# Fitting a minibinder to cyanobacterial ClpS

How can a small protein grip a surface where greasy side chains sit right beside polar ones? This mostly helical site on ClpS, the ATP-dependent Clp protease adapter protein from Cyanobacteriota, mixes methionine, valine and proline with glutamine, glutamate, threonine and histidine. A binder has to cover the first group while leaving the second with water or hydrogen-bond partners.

Target sequence: MSVETLEKRSVVRKPAPRYRVLLHNDDFNTMEYVVQVLIQTVAGMTQPQAVSIMMEAHTNGMALVITCAQEHAEFYCETLKNHGLSSTIEPDE

Starting 92-residue binder: MKKREKKLKFFKELLKMMKEYFELIKENGVSEEALEEFLEKAEELLAELLRFPSPKGWTPEEYKMLKKFMKTIVHFIEYVEDMLARIRARER

Folding the sequences together gives this model.
């Protein structure tokens, strides 16, 4: 891992208005673990909200976790991935 | 498998009891305290379902049943939270 690679992730992305953080289907982690990670990672996330997101990801292949500023979306996405979950971000529009 | 099947039957009975408890609340007096107690029990049941053993070895039917239980509980929590919010707004 080079400094250049890290700088690409942090420097190239100027603040955009909004980004969507997505959780993708996960057949490897327990339901309890997925829910715990969502609650710990996303401010204000409740247990029923996390359960709904997990079930939607399982049913539809992916679910919206939160829409927020790009820098927060990047942190949420990286944090979810660091915990072994599958996550991406995309512009909200 | 046998342990998993017993657990699912147990959850089905607990869900039935939760529905009956909600009906009793409606029949005998809806109050902020009764709804709060219901929410606490519903959240505990949801947490217990999440701790249910690994998805390894589950049949699609068993997993589908578990998801249905979780959806029902989440629906009840949301419904009761709406009721509680309305009661609190009226009393202000």
């Amino acid at each position: 891992m080079s400094v250049e690679t890290l700088e690409k992730r942090s420097v190239v992305r100027k603040p955009a208005p909004r980004y969507r953080v997505l959780l993708h289907n996960d057949d490897f982690n327990t339901m309890e673990y997925v829910v715990q990670v969502l609650i710990q990672t996303v401010a204000g996330m409740t247990q029923p909200q996390a359960v709904s997101i997990m079930m939607e990801a399982h049913t539809n292949g992916m679910a919206l976790v939160i829409t927020c500023a790009q820098e927060h979306a990047e942190f949420y996405c990286e944090t979810l991935k660091n915990h072994g979950l599958s996550s991406t971000i995309e512009p909200d529009e | 498998m046998k342990k998993r099947e017993k657990k699912l039957k147990f959850f089905k009975e607990l869900l039935k009891m939760m529905k009956e408890y909600f009906e009793l609340i409606k029949e005998n007096g809806v109050s902020e305290e009764a709804l709060e107690e219901f929410l606490e029990k519903a959240e505990e049941l949801l947490a217990e379902l999440l701790r249910f053993p690994s998805p390894k070895g589950w049949t699609p039917e068993e997993y589908k049943m578990l998801k249905k239980f979780m959806k029902t509980i989440v629906h009840f929590i949301e419904y009761v939270e709406d009721m509680l919010a309305r009661i609190r707004a009226r009393e202000r």

All structures and binding effects here are predictions from modelled interfaces, not measurements. Each mutant is made from the best design so far, called the parent, and compared with it. Every swap is in the binder.

## K67D and I77L

In binder helix 3, K67 hydrogen-bonds to target H58 and T59, and I77 rests on target P48. True or false: these swaps would boost affinity.

Prediction: False; affinity drops sharply. No reliable complex emerges. Aspartate shortens the side chain and reverses its charge, a plausible cause, though I77L may contribute.

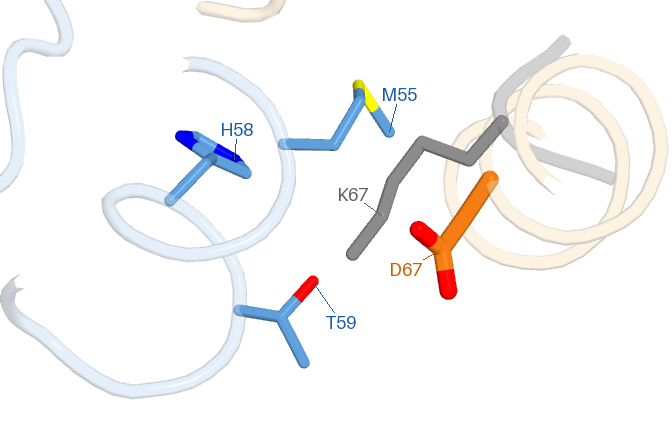
K67D near target M55, H58 and T59, with the old side chain gray, the new one orange and target residues blue. Each close-up shows one of several predicted models, with close polar atoms joined by dashes; the text follows the consensus of the predictions, so the two can differ.

## K67F

Replacing K67 alone again removes its hydrogen bonds to target H58 and T59. Would this mutant bind more weakly than the parent, or more strongly?

Prediction: Much more strongly, and it becomes the parent. F67 lies against target M55 and H58. Covering a methionine and a histidine ring with nonpolar surface is probably worth more than exposed hydrogen bonds that compete with water.

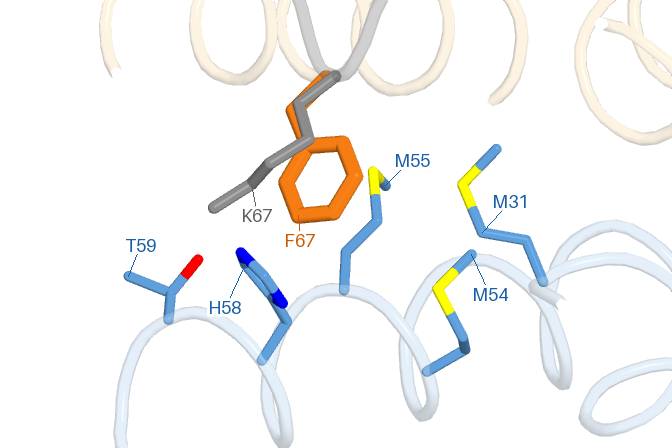
K67F beside target M31, M54, M55, H58 and T59.

## L46M and E78S

L46, in helix 2, touches target Q47 and V51, while E78, in helix 3, has no lasting target contact. How does this pair look for binding?

Prediction: Unremarkable, with binding about unchanged, so the parent stays. M46 keeps leucine's partners, as suits a similar hydrophobic residue, and S78 stays clear of the target. Binder I77 gains contact with target P48, but binder E43 loses a backbone hydrogen bond to target Q47.

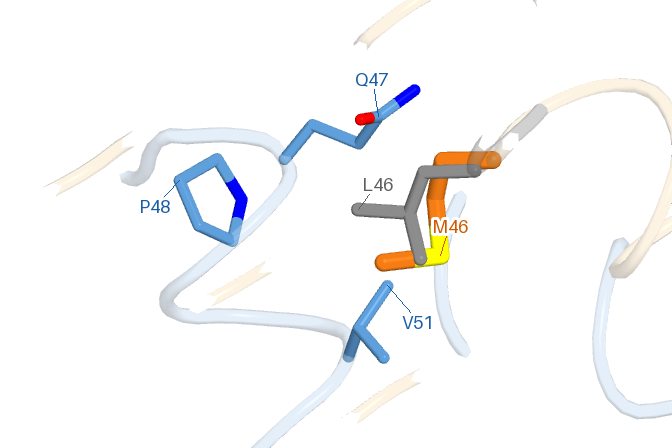
L46M beside target Q47, P48 and V51.

## E43D and F67M

E43, in helix 2, hydrogen-bonds to target Q47, and F67 covers target M55 and H58. Are these swaps tolerated without loss of affinity?

Prediction: No, affinity falls. Both replacements keep those partners, but the surrounding packing shifts: binder M70 leaves target M55 and binder V74 leaves target P48, while other contacts form. The shorter acid or the loss of the rigid ring could be responsible.

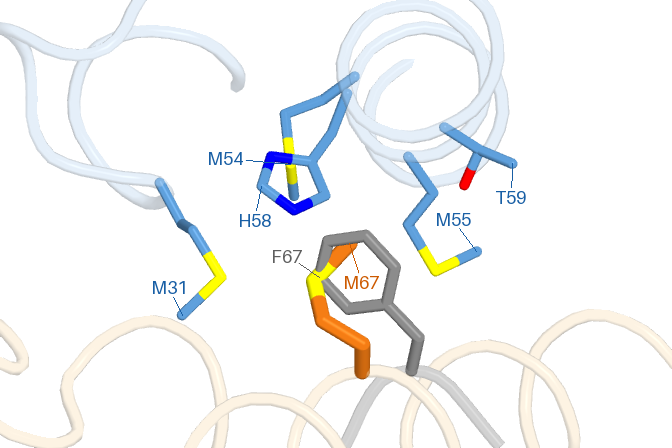
F67M beside target M31, M54, M55, H58 and T59.

## A47I, L49M, R51K and F52R

Along helix 2, A47 grazes target Q47, L49 and F52 graze target M31, and R51 leans on target E32. Is this mutant worth pursuing for binding?

Prediction: No, it binds worse. I47 and R52 now press on target Q47 and M31 respectively, while M49 and K51 keep the old contacts. The added contact does not explain the loss, though placing a charged arginine against methionine may carry a cost.

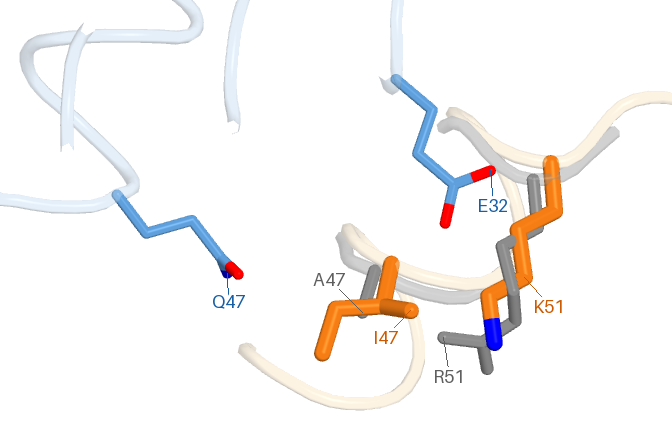
R51K and A47I with target E32 and Q47.

## R51E, L66M, F67H and K71S

R51 meets target E32. In helix 3, L66 touches target M31, F67 target M55 and H58, and K71 target M55. True or false: these swaps would raise affinity.

Prediction: False; affinity falls steeply, and the model cannot place the binder with confidence. E51 may repel target E32, while histidine and serine offer target M55 less nonpolar surface. No single swap can be blamed.

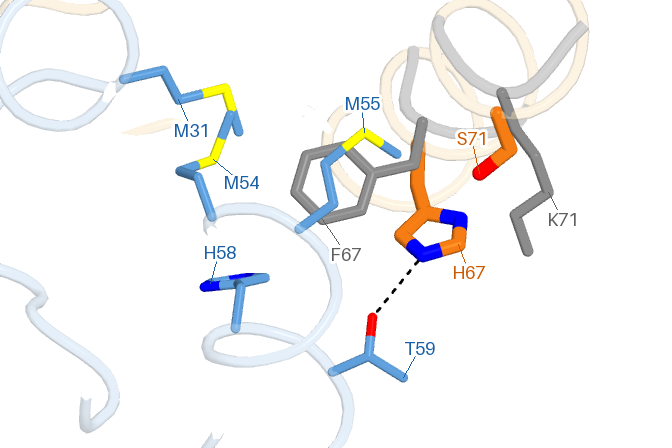
F67H and K71S near target M31, M54, M55, H58 and T59.

## L14Q, L46M, K56G and Y63E

L14 in helix 1 and K56 in a loop make no steady target contact. L46 touches target Q47 and V51, and Y63, in helix 3, lies against target H58. Would binding be weaker or stronger?

Prediction: Stronger, most likely, and all four swaps carry forward. E63 adds a hydrogen bond to target H58 while still touching it. M46 keeps its partners, and binder E43 and I77 gain packing on target Q47 and P48 respectively. Pairing a carboxylate with histidine is an attractive explanation, especially as L46M made no evident difference alongside E78S, but Q14 and G56 could act indirectly.

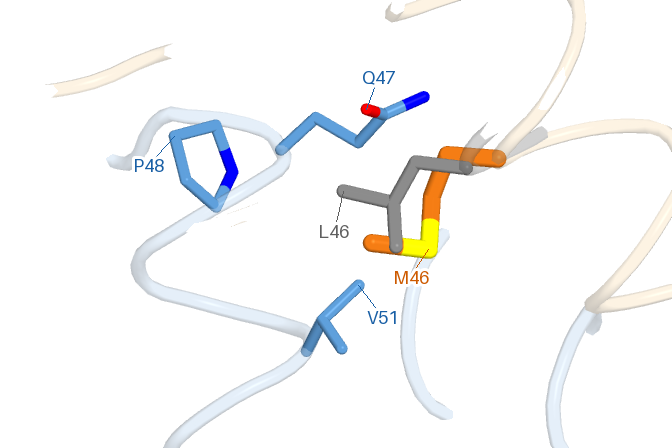
L46M with target Q47, P48 and V51.

## K9A, M46Q, P55S and E62D

K9 in helix 1 and E62 in helix 3 have no steady target partner. M46 covers target Q47 and V51, and loop residue P55 touches target T30. How do these swaps look for binding?

Prediction: Poor; binding deteriorates badly. Q46 hydrogen-bonds to target Q47 but brings a polar amide against target V51. S55 lets go of target T30, binder R51 leaves target E32, and binder E63 loses its hydrogen bond to target H58. Poorer hydrophobic packing and a loosened loop may both contribute.

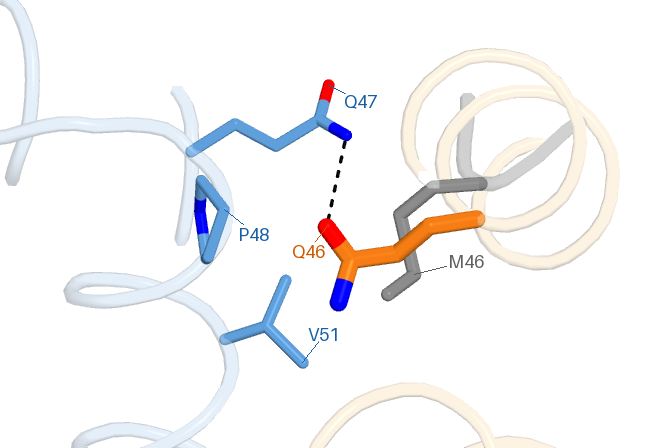
M46Q beside target Q47, P48 and V51.

## K9A and P53A

Neither K9 nor P53, at the end of helix 2, steadily touches the target. Is affinity preserved when both become alanine?

Prediction: Yes, and it even improves, giving a new parent. A53 only brushes target M31, but neighbouring binder S54 now touches target T30 and hydrogen-bonds to the backbone of target E32. Binder F67 reaches target M31 as binder L50, L66 and M70 leave it. Removing proline may let the helix end settle differently, although K9A's share is unknown.

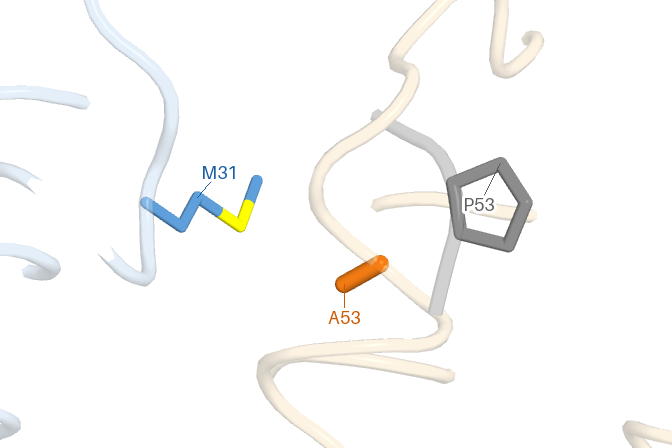
P53A near target M31, with the old binder overlaid on the new pose.

## E63R and F67L

E63 hydrogen-bonds to target H58, and F67 spans target M31, M55 and H58. Is this pair worth pursuing?

Prediction: No, it binds far worse. R63 still hydrogen-bonds to target H58, but L67 reaches only target M55, and binder L50 and M70 lose target V51. Either the reversed charge or the smaller hydrophobic side chain might be at fault.

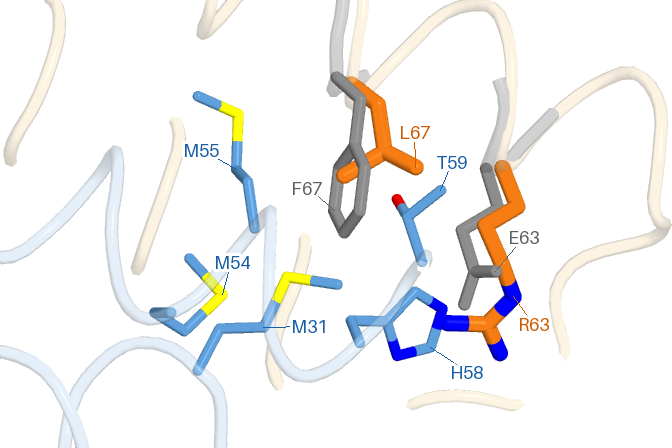
F67L and E63R with target M31, M54, M55, H58 and T59.

## M18A and A47S

M18, in helix 1, has no regular target contact, and A47 just skims target Q47. True or false: this pair would boost affinity.

Prediction: False; affinity stays about level, and the parent is kept. S47 gains a hydrogen bond to target Q47, perhaps merely replacing one that water would supply.

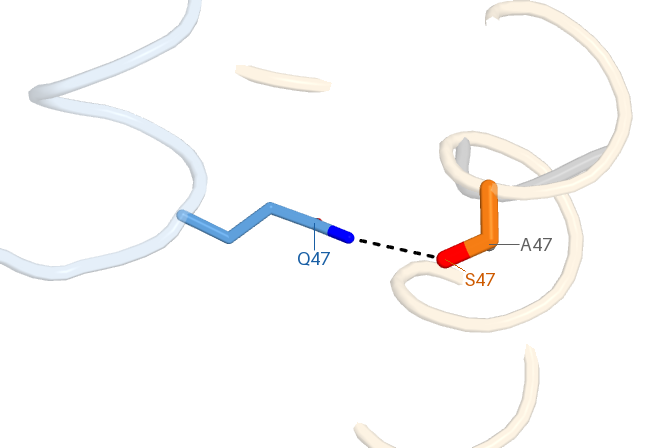
A47S beside target Q47.

## R51Q and S54L

R51 now only grazes target E32, while S54 touches target T30 and bonds to the backbone of target E32. Would this mutant bind more weakly or more strongly?

Prediction: More weakly, most likely. Q51 still grazes target E32. L54 keeps target T30 but has no hydroxyl, and the backbone hydrogen bond disappears, a likely source of the loss. Binder L50 and E78 also slip off target V51 and P48 respectively.

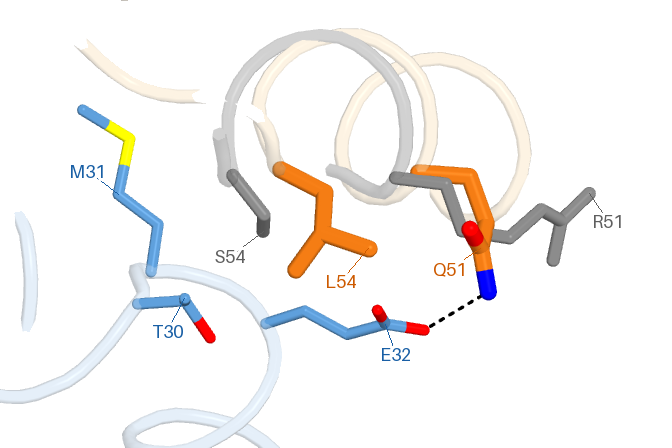
S54L and R51Q near target T30, M31 and E32.

## E43T, M46Y, S54E and V74L

E43 bonds to target Q47, M46 covers target Q47 and V51, S54 meets target T30 and E32, and V74, in helix 3, sits on target P48 and V51. What is the outlook for binding?

Prediction: Poor; binding deteriorates greatly, with no dependable binding arrangement. Tyrosine and leucine may crowd target V51, and E54 would put an acid beside target E32, but these effects cannot be separated.

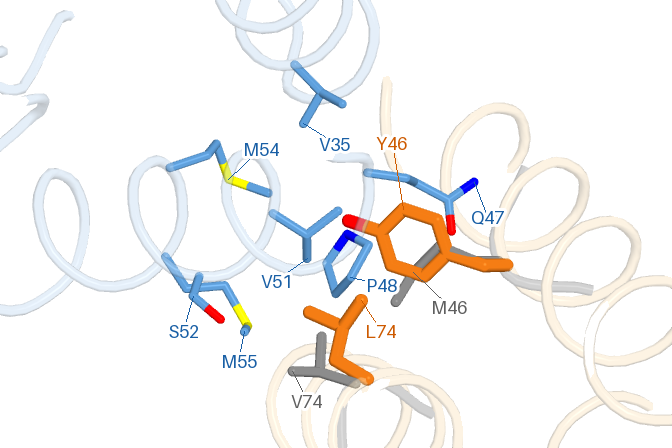
V74L and M46Y, overlaid on the parent's pose, with target V35, Q47, P48, V51, S52, M54 and M55.

## E63D and F67L

Again, E63 bonds to target H58, and F67 spans target M31, M55 and H58. Are these swaps tolerated without loss of affinity?

Prediction: Yes, with affinity about unchanged; the parent stays. D63 keeps the hydrogen bond, L67 touches target M55 and H58, and binder M70 takes over target M31. This mutant differs from the E63R and F67L mutant only at position 63, so aspartate is strongly favored over arginine there, perhaps because histidine can carry positive charge. With that acid present, position 67 can do without a ring.

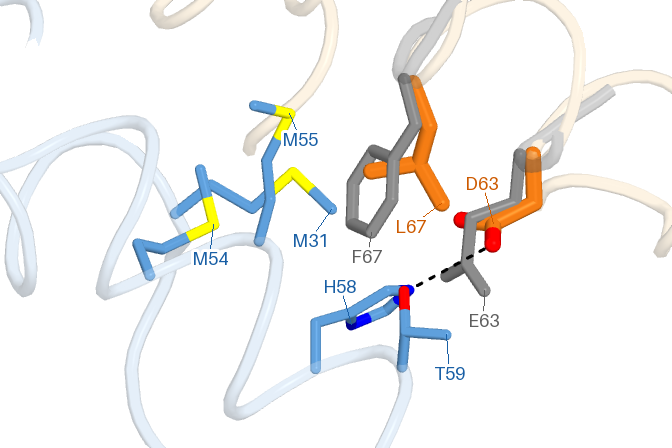
F67L and E63D with target M31, M54, M55, H58 and T59.

## E43L, L50Y, F67M and M70F

E43 bonds to target Q47, and L50, in helix 2, touches target E32, V35 and V51. F67 covers target M31, M55 and H58, and M70, in helix 3, target V51 and M55. Is this mutant worth pursuing?

Prediction: No, it binds much worse, and the model finds no convincing complex. New rings at 50 and 70 may overfill the space around target V51, and L43 cannot make side-chain hydrogen bonds.

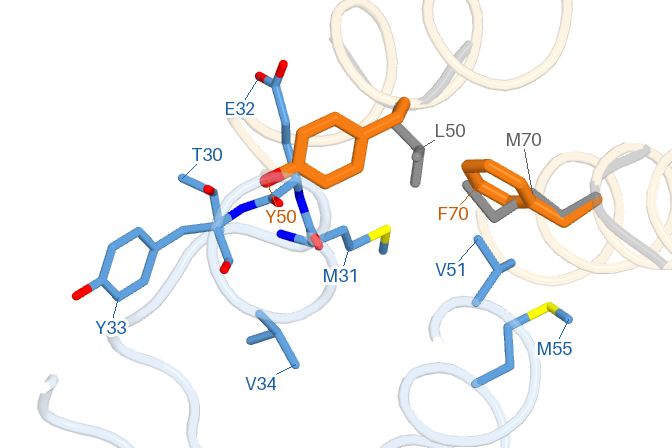
L50Y and M70F, overlaid on the parent's pose, with target T30, M31, E32, Y33, V34, V51 and M55.

## E43Y, M46I, L50F and F67H

E43 and M46 meet target Q47, M46 and L50 share target V51, and F67 spans target M31, M55 and H58. True or false: these swaps would strengthen binding.

Prediction: False; affinity drops heavily, and the binder's placement is uncertain. Bulkier or differently branched side chains may disturb the fit of helix 2, while H67 puts a polar ring by the target's methionines.

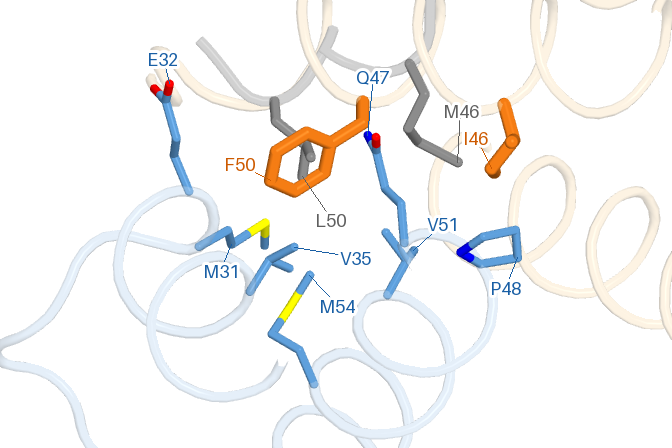
L50F and M46I near target M31, E32, V35, Q47, P48, V51 and M54.

## The resulting design

The best design carries K9A, L14Q, L46M, P53A, K56G, Y63E and K67F. Its modelled interface is confident, and it is predicted to bind far better than the start.

Final sequence: MKKREKKLAFFKEQLKMMKEYFELIKENGVSEEALEEFLEKAEELMAELLRFASPGGWTPEEEKMLFKFMKTIVHFIEYVEDMLARIRARER

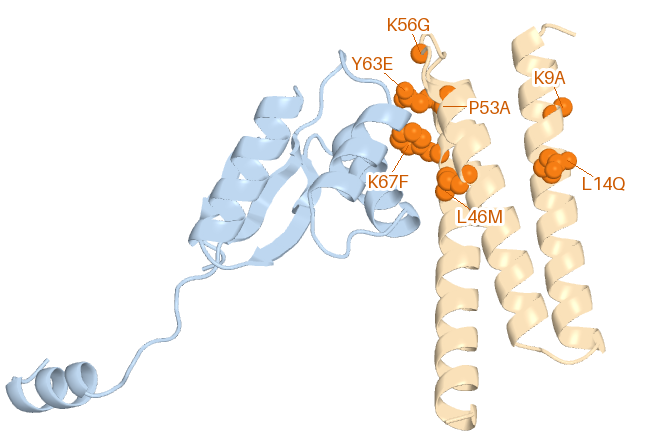
The final complex, with the target pale blue, the binder pale orange and side chains that differ from the start as orange spheres.

## What this target wants

The predictions favor a hydrophobic centre built from binder helices 2 and 3. The clearest preference is phenylalanine over lysine at 67, against target M31, M55 and H58; leucine also serves alongside D63. Medium-sized nonpolar residues at 46 (methionine or leucine), 50, 70 and 74 surround target V51. Binder K71 adds packing on target M55, and binder I77 and E78 on target P48.

Around the rim, the predictions favor an acid at 63 for target H58, serine at 54 for the backbone of target E32, helped perhaps by alanine at 53, and glutamate at 43 for target Q47.

They argue against arginine at 63. More tentatively, since these swaps came in groups, they discourage aspartate or histidine at 67, glutamine at 46, larger residues at 54, and aromatic rings at 46, 50 or 70.